The target is a calcineurin-like phosphoesterase domain-containing protein from Campylobacter.

Target sequence: MSGLKLFHASDLHFGTGYFDYILALQDKFDIFCFSGDFLYKESAQEKEQTSLWLKSFKKPVFICSGNHDMPSSWLNSINGIYSDGAIKTINGVKFGCVPYLCDDLLEFAECDILLTHVPPVKTSTSISKKGKDHGDIELARLIKNNLLNAKIILCGHIHEPKSHTDVLNGVKIYNSASSGAKEPFYQVIEL

Starting minibinder: MSFFETNNVQNAIRIAFRLLKERGGRIPESEIEEFKRQLYSALRRGDEREALRIVKEFIRKLERA

This is the structural model for those sequences.
């Protein structure tokens, strides 16, 4: 048992009010996880301010890129956080930061927790309220075939899913995408 | 790759980047850069239909290479 309390959010789209809100909460959590789509207009100013915000946390920060962050090399330039491609163990829990453009998910096969931008397909986390499924087919296939060790997927992308949580083949799926409300949507995962 | 895509943009992108690793040396660098520019622009806009169109066309180029 790790005893870790995780904060998970996604799709903040350069909401600086969200940035301030989340920093004000940082003493309540052990690890901060963000599943991509930090940018809104992708300007150099947005990238700089987002980078400064991510570096300001006094707790470990894990991120992955989303489609609005592309090209995502600017995220890998941020010192002091774990970003696309990183694998890191904290208190016996192995975290993997899956790039939006990951061509081989098996590189993360040994991780206990994966940050992905896109949820696995055919889950209530990947299906919008309009019924369209925006999920990742390969991620779902690997989960269903027991080819990934992960017990938790932390994702986003669909801002109004049928549900923000689901379970696929025993794996817990959390879609913590914000939908433009005054306060950020987030979820708390206790390990 | 034509109908294995099933109109899933994440899967199509994954296939394209795999093919690019295998066959990218057969394509002029300027064409690879233009593909990436167009794809990233569509992705930033959240335009999955355009992204899928761009990727499908580039997959065909890579398959012919």
């Amino acid at each position: 048992m790790s005893g870790l309390k995780l904060f998970h959010a996604s799709d903040l789209h350069f909401g600086t009010g969200y940035f301030d809100y989340i920093l004000a909460l940082q003493d309540k959590f052990d690890i901060f996880c963000f599943s991509g789509d930090f940018l809104y207009k992708e300007s150099a100013q947005e990238k700089e301010q987002t980078s400064l915000w991510l570096k300001s946390f006094k707790k470990p920060v894990f991120i992955c890129s989303g489609n609005h962050d592309m090209p995502s090399s600017w995220l890998n330039s941020i010192n002091g956080i774990y970003s696309d491609g990183a694998i890191k163990t904290i208190n016996g829990v192995k975290f993997g930061c899956v790039p939006y453009l990951c061509d081989d998910l098996l590189e993360f096969a040994e991780c206990d927790i994966l940050l992905t931008h896109v949820p696995p397909v055919k889950t209530s986390t990947s299906i919008s309220k309009k019924g369209k499924d925006h999920g990742d087919i390969e991620l779902a296939r690997l989960i269903k075939n027991n080819l990934l060790n992960a017990k938790i997927i932390l994702c986003g992308h669909i801002h109004e899913p049928k549900s923000h949580t689901d379970v696929l083949n025993g794996v817990k799926i959390y879609n913590s995408a914000s939908s433009g409300a005054k306060e950020p949507f987030y979820q708390v995962i206790e390990l | 790759m034509s109908f294995f895509e099933t109109n899933n943009v994440q899967n199509a992108i994954r296939i394209a980047f795999r093919l690019l690793k295998e066959r990218g040396g057969r394509i002029p660098e300027s064409e690879i850069e233009e593909f990436k520019r167009q794809l990233y622009s569509a992705l930033r806009r959240g335009d999955e239909r355009e992204a899928l169109r761009i990727v499908k066309e580039f997959i065909r180029k890579l398959e012919r290479a």

All the structures and binding effects described here are predicted by computation, and none has been measured.

We begin with R14F, in the binder's first helix. The arginine forms a salt bridge with target D136, hydrogen bonds to the backbone of C102, and rests against D103, L105 and E138. With phenylalanine there, predicted affinity falls sharply, so the starting design remains our baseline. The variant has no reliable modelled placement on the target. The likely problem is that an uncharged ring offers this acidic patch neither a salt bridge nor a hydrogen bond.

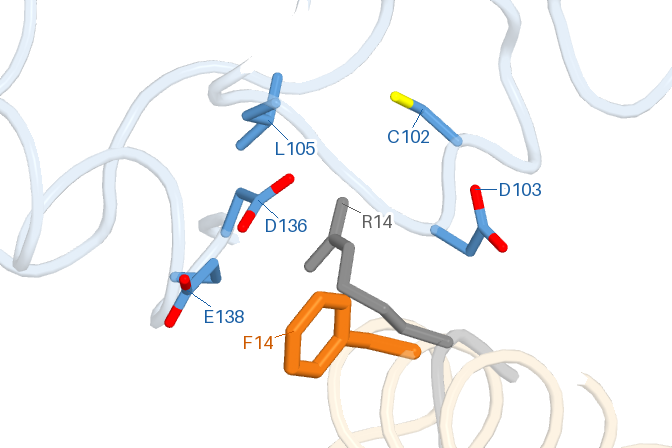
R14F beside target C102, D103, L105, D136 and E138, with the old side chain gray, the new one orange and target residues blue. Each close-up shows one of several predicted models, with close polar atoms joined by dashes; some don't hold up in repeat predictions, and the text doesn't count them.

The next variant combines F17N, L43Q and E48Q. Binder F17 grazes target L101. L43, in the second helix, lies against target N67 and Y100 and bonds to N67 through its backbone, while E48, in the third, hydrogen bonds to target H134 and H157. This combination underperforms the baseline badly in silico and is set aside. No dependable complex emerges. Losing two hydrophobic side chains could matter, as could losing the charge, but we cannot separate those effects.

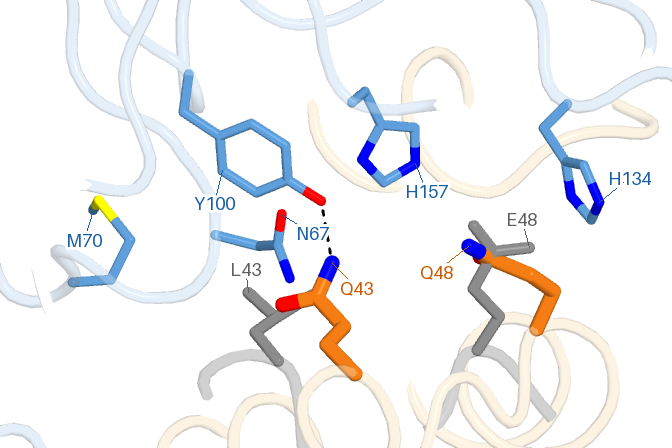
L43Q and E48Q with target N67, M70, Y100, H134 and H157.

Now take Y40G, R44W and G46H together. On the second helix, Y40 covers target M70, P71 and L101, while R44 touches target E42 and M70 and makes hydrogen bonds with H68 and the M70 backbone. G46, in the following loop, brushes target N67 and H68. The variant is expected to be a far weaker binder, and the baseline stands. Its docking is uncertain, perhaps because it strips away one ring's packing while crowding two new rings in nearby.

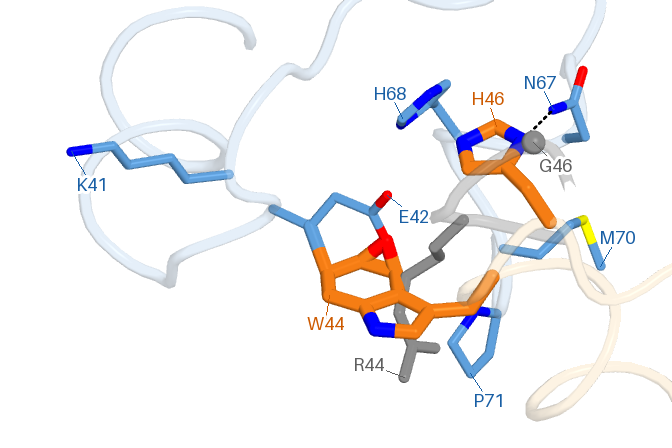
R44W and G46H among target K41, E42, N67, H68, M70 and P71.

N8S shortens a first-helix asparagine that hydrogen bonds to the backbone of target G135 and leans on I137. Predicted affinity falls, and the asparagine stays. The serine makes no consistent contact, the binder shifts, and its Q10 comes against target V118. Serine is probably too short to preserve the link to G135.

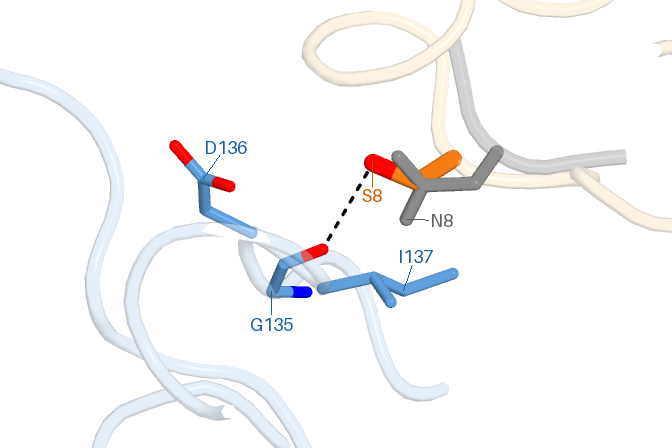
N8S near target G135, D136 and I137.

R14H returns to the arginine that pairs with target D136 and bonds to the C102 backbone. In silico, the variant underperforms by a wide margin, so R14 is retained. As with phenylalanine, no convincing bound arrangement is found. Histidine can form hydrogen bonds but is shorter and mostly neutral, which suggests that this site needs reach and positive charge.

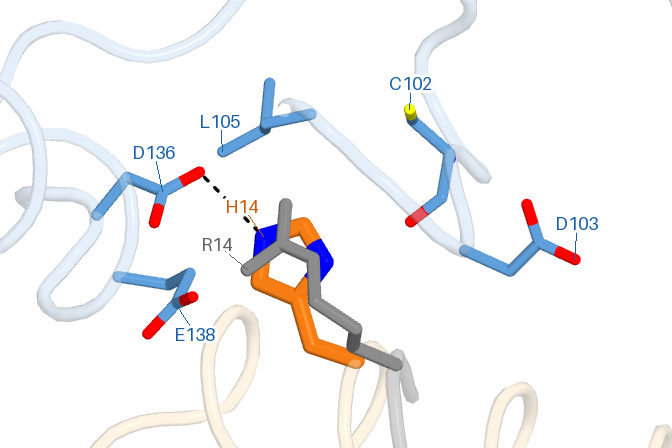
R14H with target C102, D103, L105, D136 and E138.

G46D adds a side chain to the loop glycine that only skims target N67 and H68. This variant is expected to be a stronger binder, and it becomes the baseline. The aspartate hydrogen bonds to both residues and nestles against H68, although binder R44 gives up its packing against target M70. A short carboxylate seems well sized to reach polar partners that glycine leaves unused.

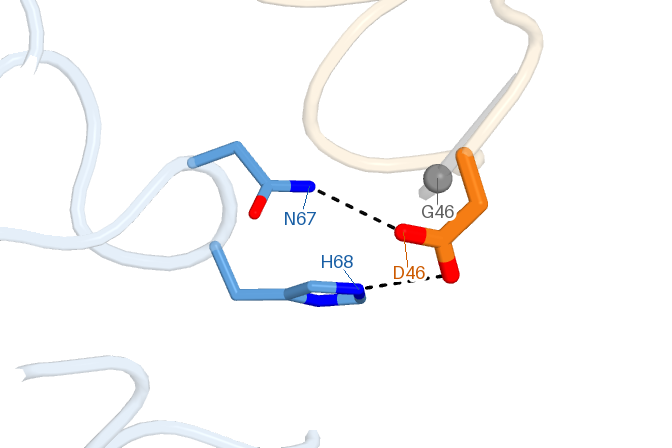
G46D next to target N67 and H68.

On that baseline we try F4L, D46R and E48T. F4, early in the first helix, has no regular partner. D46 holds target N67 and H68, and E48 here makes a salt bridge with target K132 and a hydrogen bond to H134. Predicted affinity falls steeply, and none of the mutations is kept. The binder cannot be placed with confidence. Removing two acids and adding a long cation may suit these histidines and the lysine poorly, though no single mutation can be blamed.

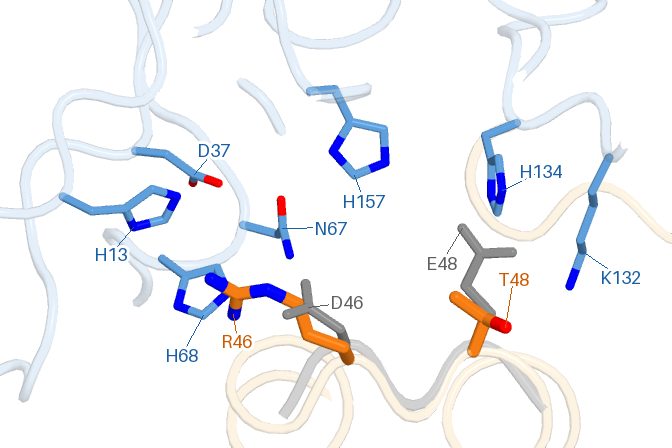
D46R and E48T laid onto the earlier design's pose, with target H13, D37, N67, H68, K132, H134 and H157.

N8M puts a flexible, nonpolar side chain where asparagine contacts target I137 and the G135 backbone. The result is expected to be a much weaker binder, leaving the baseline unchanged. Methionine finds no lasting partner, and binder Q10 loses its packing against target D136. As with serine, a plausible cost is that the hydrogen bond to G135 disappears with nothing to replace it.

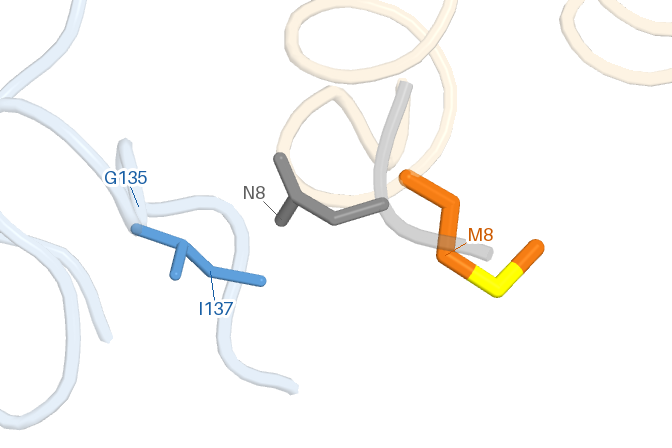
N8M beside target G135 and I137.

R18K exchanges one positive residue for another in the first helix, where arginine hydrogen bonds to the backbone of target D103. Predicted affinity is essentially unchanged, and the baseline keeps R18. Lysine makes only glancing contact with D103. That hydrogen bond therefore appears dispensable, at least while the charge is preserved.

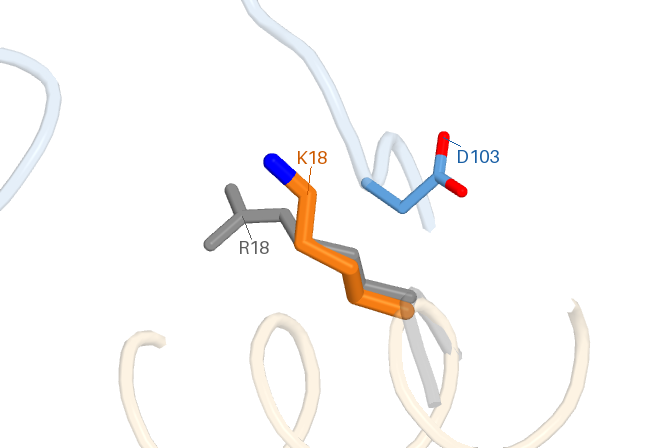
R18K beside target D103.

Consider Q10K, R44E and D46E. In the first helix, Q10 bonds to the backbone of target Y100 and sits against Y100 and D136. R44 engages target E42, H68 and M70, and D46 bonds to target N67 and H68. The variant heavily underperforms in silico and is dropped. There is no trustworthy complex to inspect. Repulsion between binder E44 and target E42 is one candidate cause, but the other two mutations may also contribute.

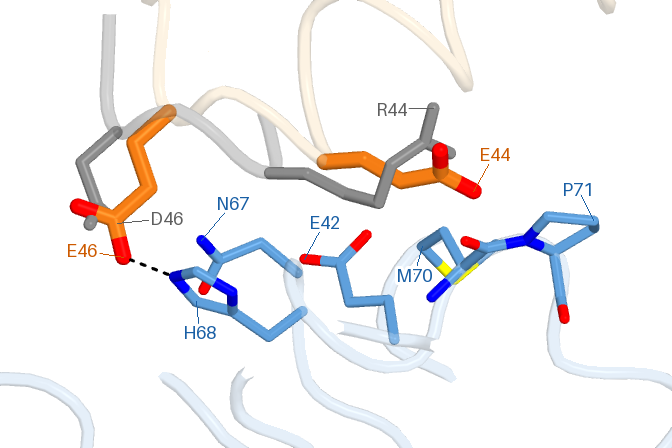
R44E and D46E with target E42, N67, H68, M70 and P71.

F4E replaces the phenylalanine near the binder's N-terminus, which has no persistent contact with the target. Predicted affinity rises, and F4E joins G46D in the baseline. The glutamate only just reaches target I137, so contacts do not explain the gain. An acidic residue near the start of a helix can stabilize it, which is one possibility here.

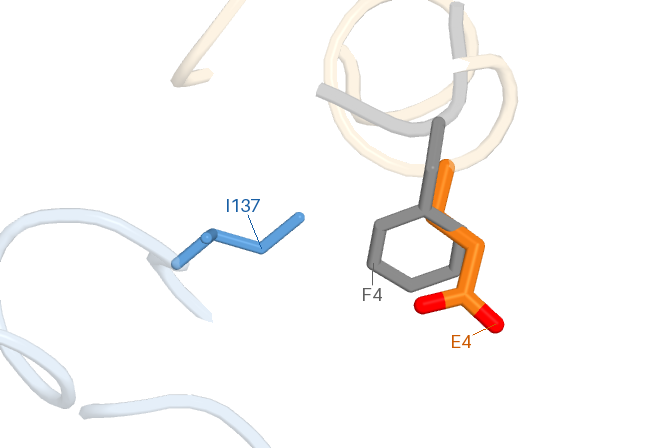
F4E near target I137.

R49E reverses a charge in the third helix, at an arginine with no regular target partner. The variant performs about the same in silico, and the baseline keeps R49. The glutamate does not engage the target either, so the interface seems indifferent to which charge sits here.

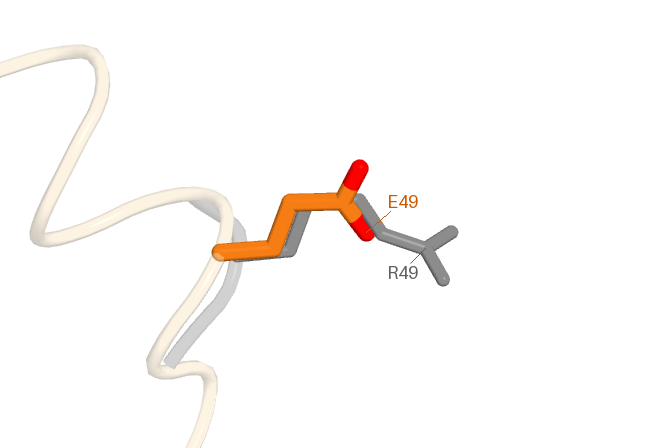
R49E, with no target residue close enough to be drawn.

Next comes R44D alone. The arginine lies against target E42 and H68, bonds to H68 through its own backbone, and hydrogen bonds to the backbone of M70. There is a large fall in predicted affinity, so R44 stays. The aspartate loses both hydrogen bonds and sits against E42, bringing two negative charges together. Repulsion and lost bonds probably both count, consistent with the earlier variant containing R44E.

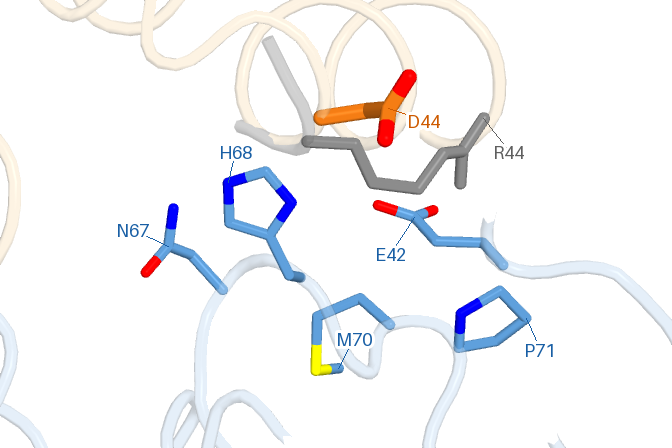
R44D among target E42, N67, H68, M70 and P71.

L43T puts a smaller, more polar residue in place of the leucine lying against target N67 and Y100. We get what is expected to be a far weaker binder, and the leucine is retained. Threonine keeps the backbone hydrogen bond to N67 and the contact with Y100, and binder I13 gains contact with target L101, but the packing against N67 is gone. Leucine's fuller nonpolar shape seems important, and threonine is also less favorable in a helix.

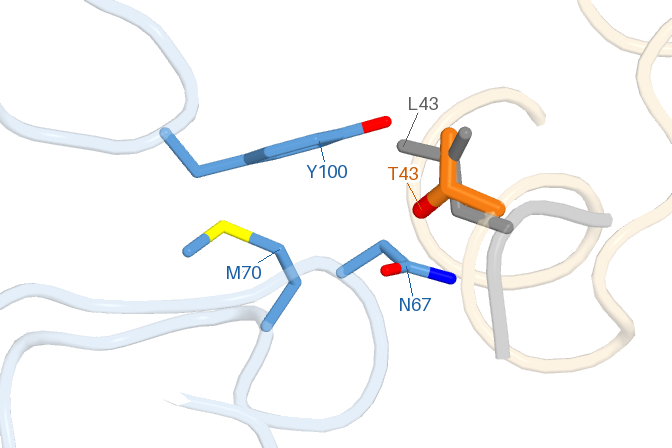
L43T with target N67, M70 and Y100.

E63L changes a glutamate near the end of the third helix that makes no sustained target contact. This variant underperforms in silico and is not adopted. The leucine also has no partner on the target, while binder I13 again picks up target L101. These contacts do not account for the loss, which might arise within the binder itself.

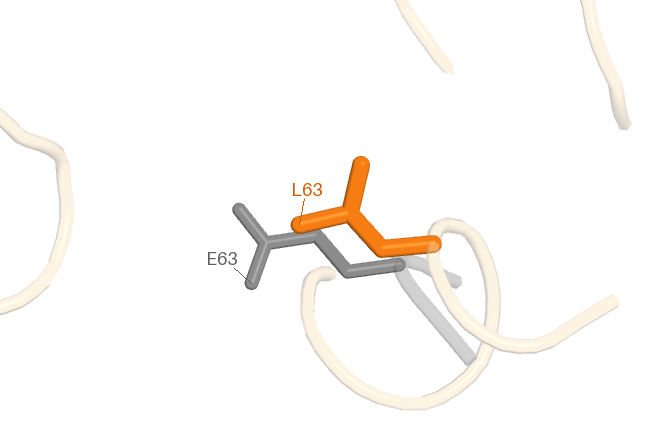
E63L, with no target residue near enough to be shown.

Now we have N8E, V9L and N11S, all in the first helix. N8 bonds to the backbone of target G135 and touches I137, V9 has no fixed partner, and N11 grazes target E138. The variant outperforms the baseline in silico, and all three mutations are carried forward.

E8 and L9 only brush target I137 and Y100, respectively, while S11 settles against target E138. The unchanged binder N7 now contacts target V121 and hydrogen bonds to the backbones of D133 and G135. Meanwhile, binder Q10 loses its packing on target Y100 and its bond to that backbone, and R14 loses its bond to target C102. N7 taking over the G135 link may be why N8 is replaceable here, unlike in N8S and N8M. We cannot say which mutation brings this about.

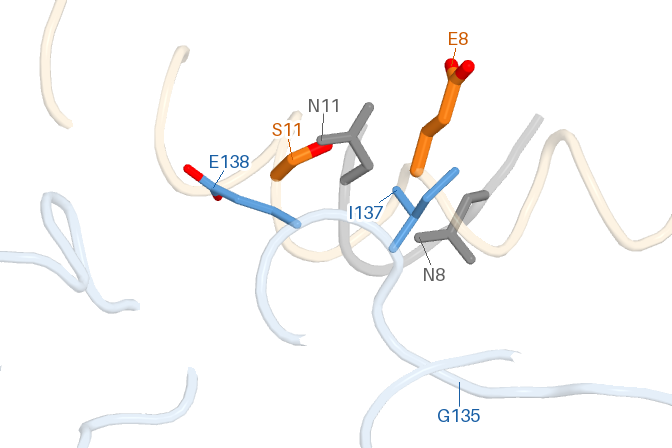
N8E and N11S beside target G135, I137 and E138.

L43K introduces a positive charge at the leucine that fits against target N67 and Y100. Predicted affinity falls a long way, and the baseline holds. No reliable binding geometry is obtained. Tucking a charge into this spot is probably costly, and together with L43T, the result points to a need for nonpolar bulk.

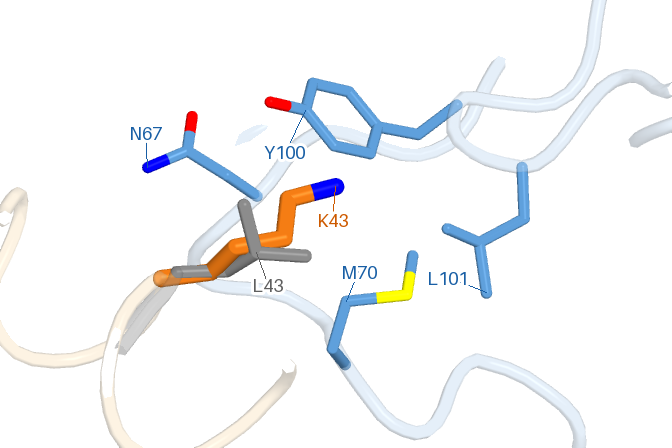
L43K laid onto the earlier design's pose, with target N67, M70, Y100 and L101.

Another variant combines F3Y, N7K and R44D. In the baseline, F3 rests on target K132 and D133. N7 touches target V121 and bonds to the backbones of D133, G135 and I137, the last through its own backbone. R44 forms a salt bridge with target E42 alongside its bonds to H68 and M70. The variant greatly underperforms in silico and is not kept.

The binder shifts, with Y3 moving to target K122 and I137, and K7 touching only I137. Binder Q10 leaves target Y100, V118 and D136 for G135 and I137. D44 bonds to target N67 but again sits near the like charge of E42. R44D is damaging alone and could explain much of this, so the effects of the other two remain unclear.

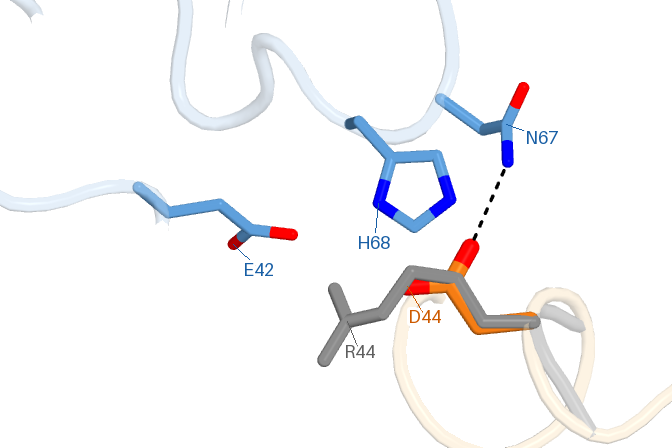
R44D with target E42, N67 and H68, the old binder laid onto the new pose.

The best design overall carries F4E, N8E, V9L, N11S and G46D. Its interface is modelled with confidence, and it is expected to be a far stronger binder than the start.

Final sequence: MSFEETNELQSAIRIAFRLLKERGGRIPESEIEEFKRQLYSALRRDDEREALRIVKEFIRKLERA

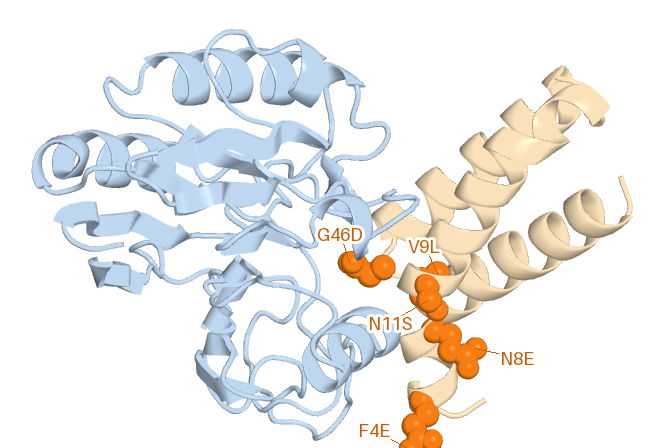
The whole final complex, with the target pale blue, the binder pale orange and side chains that differ from the start as orange spheres.

So what does this target want? The predictions favor long, positive side chains facing its acids: binder R14 at target D136 and E138, and R44 at target E42. They favor leucine at 43 against target N67 and Y100, and a short acid at 46 to hydrogen bond with target N67 and H68. They also appear to favor an asparagine that reaches the backbone of target G135, from either position 7 or position 8.

Other modelled contacts support these, though no variant isolates them. Binder I13, F17 and Y40 cover the nonpolar surface around target L101, Q10 bonds to target Y100, K21 pairs with target D103, and E48 bonds to target H134 and H157. Position 18 tolerates lysine and position 49 a charge reversal, while glutamate fares better than the hydrophobic alternative at 4 and at 63, for reasons the contacts do not reveal.

The predictions argue against rings at 14, acids at 44, small polar or charged residues at 43, and giving up the hydrogen bond to target G135 without a replacement.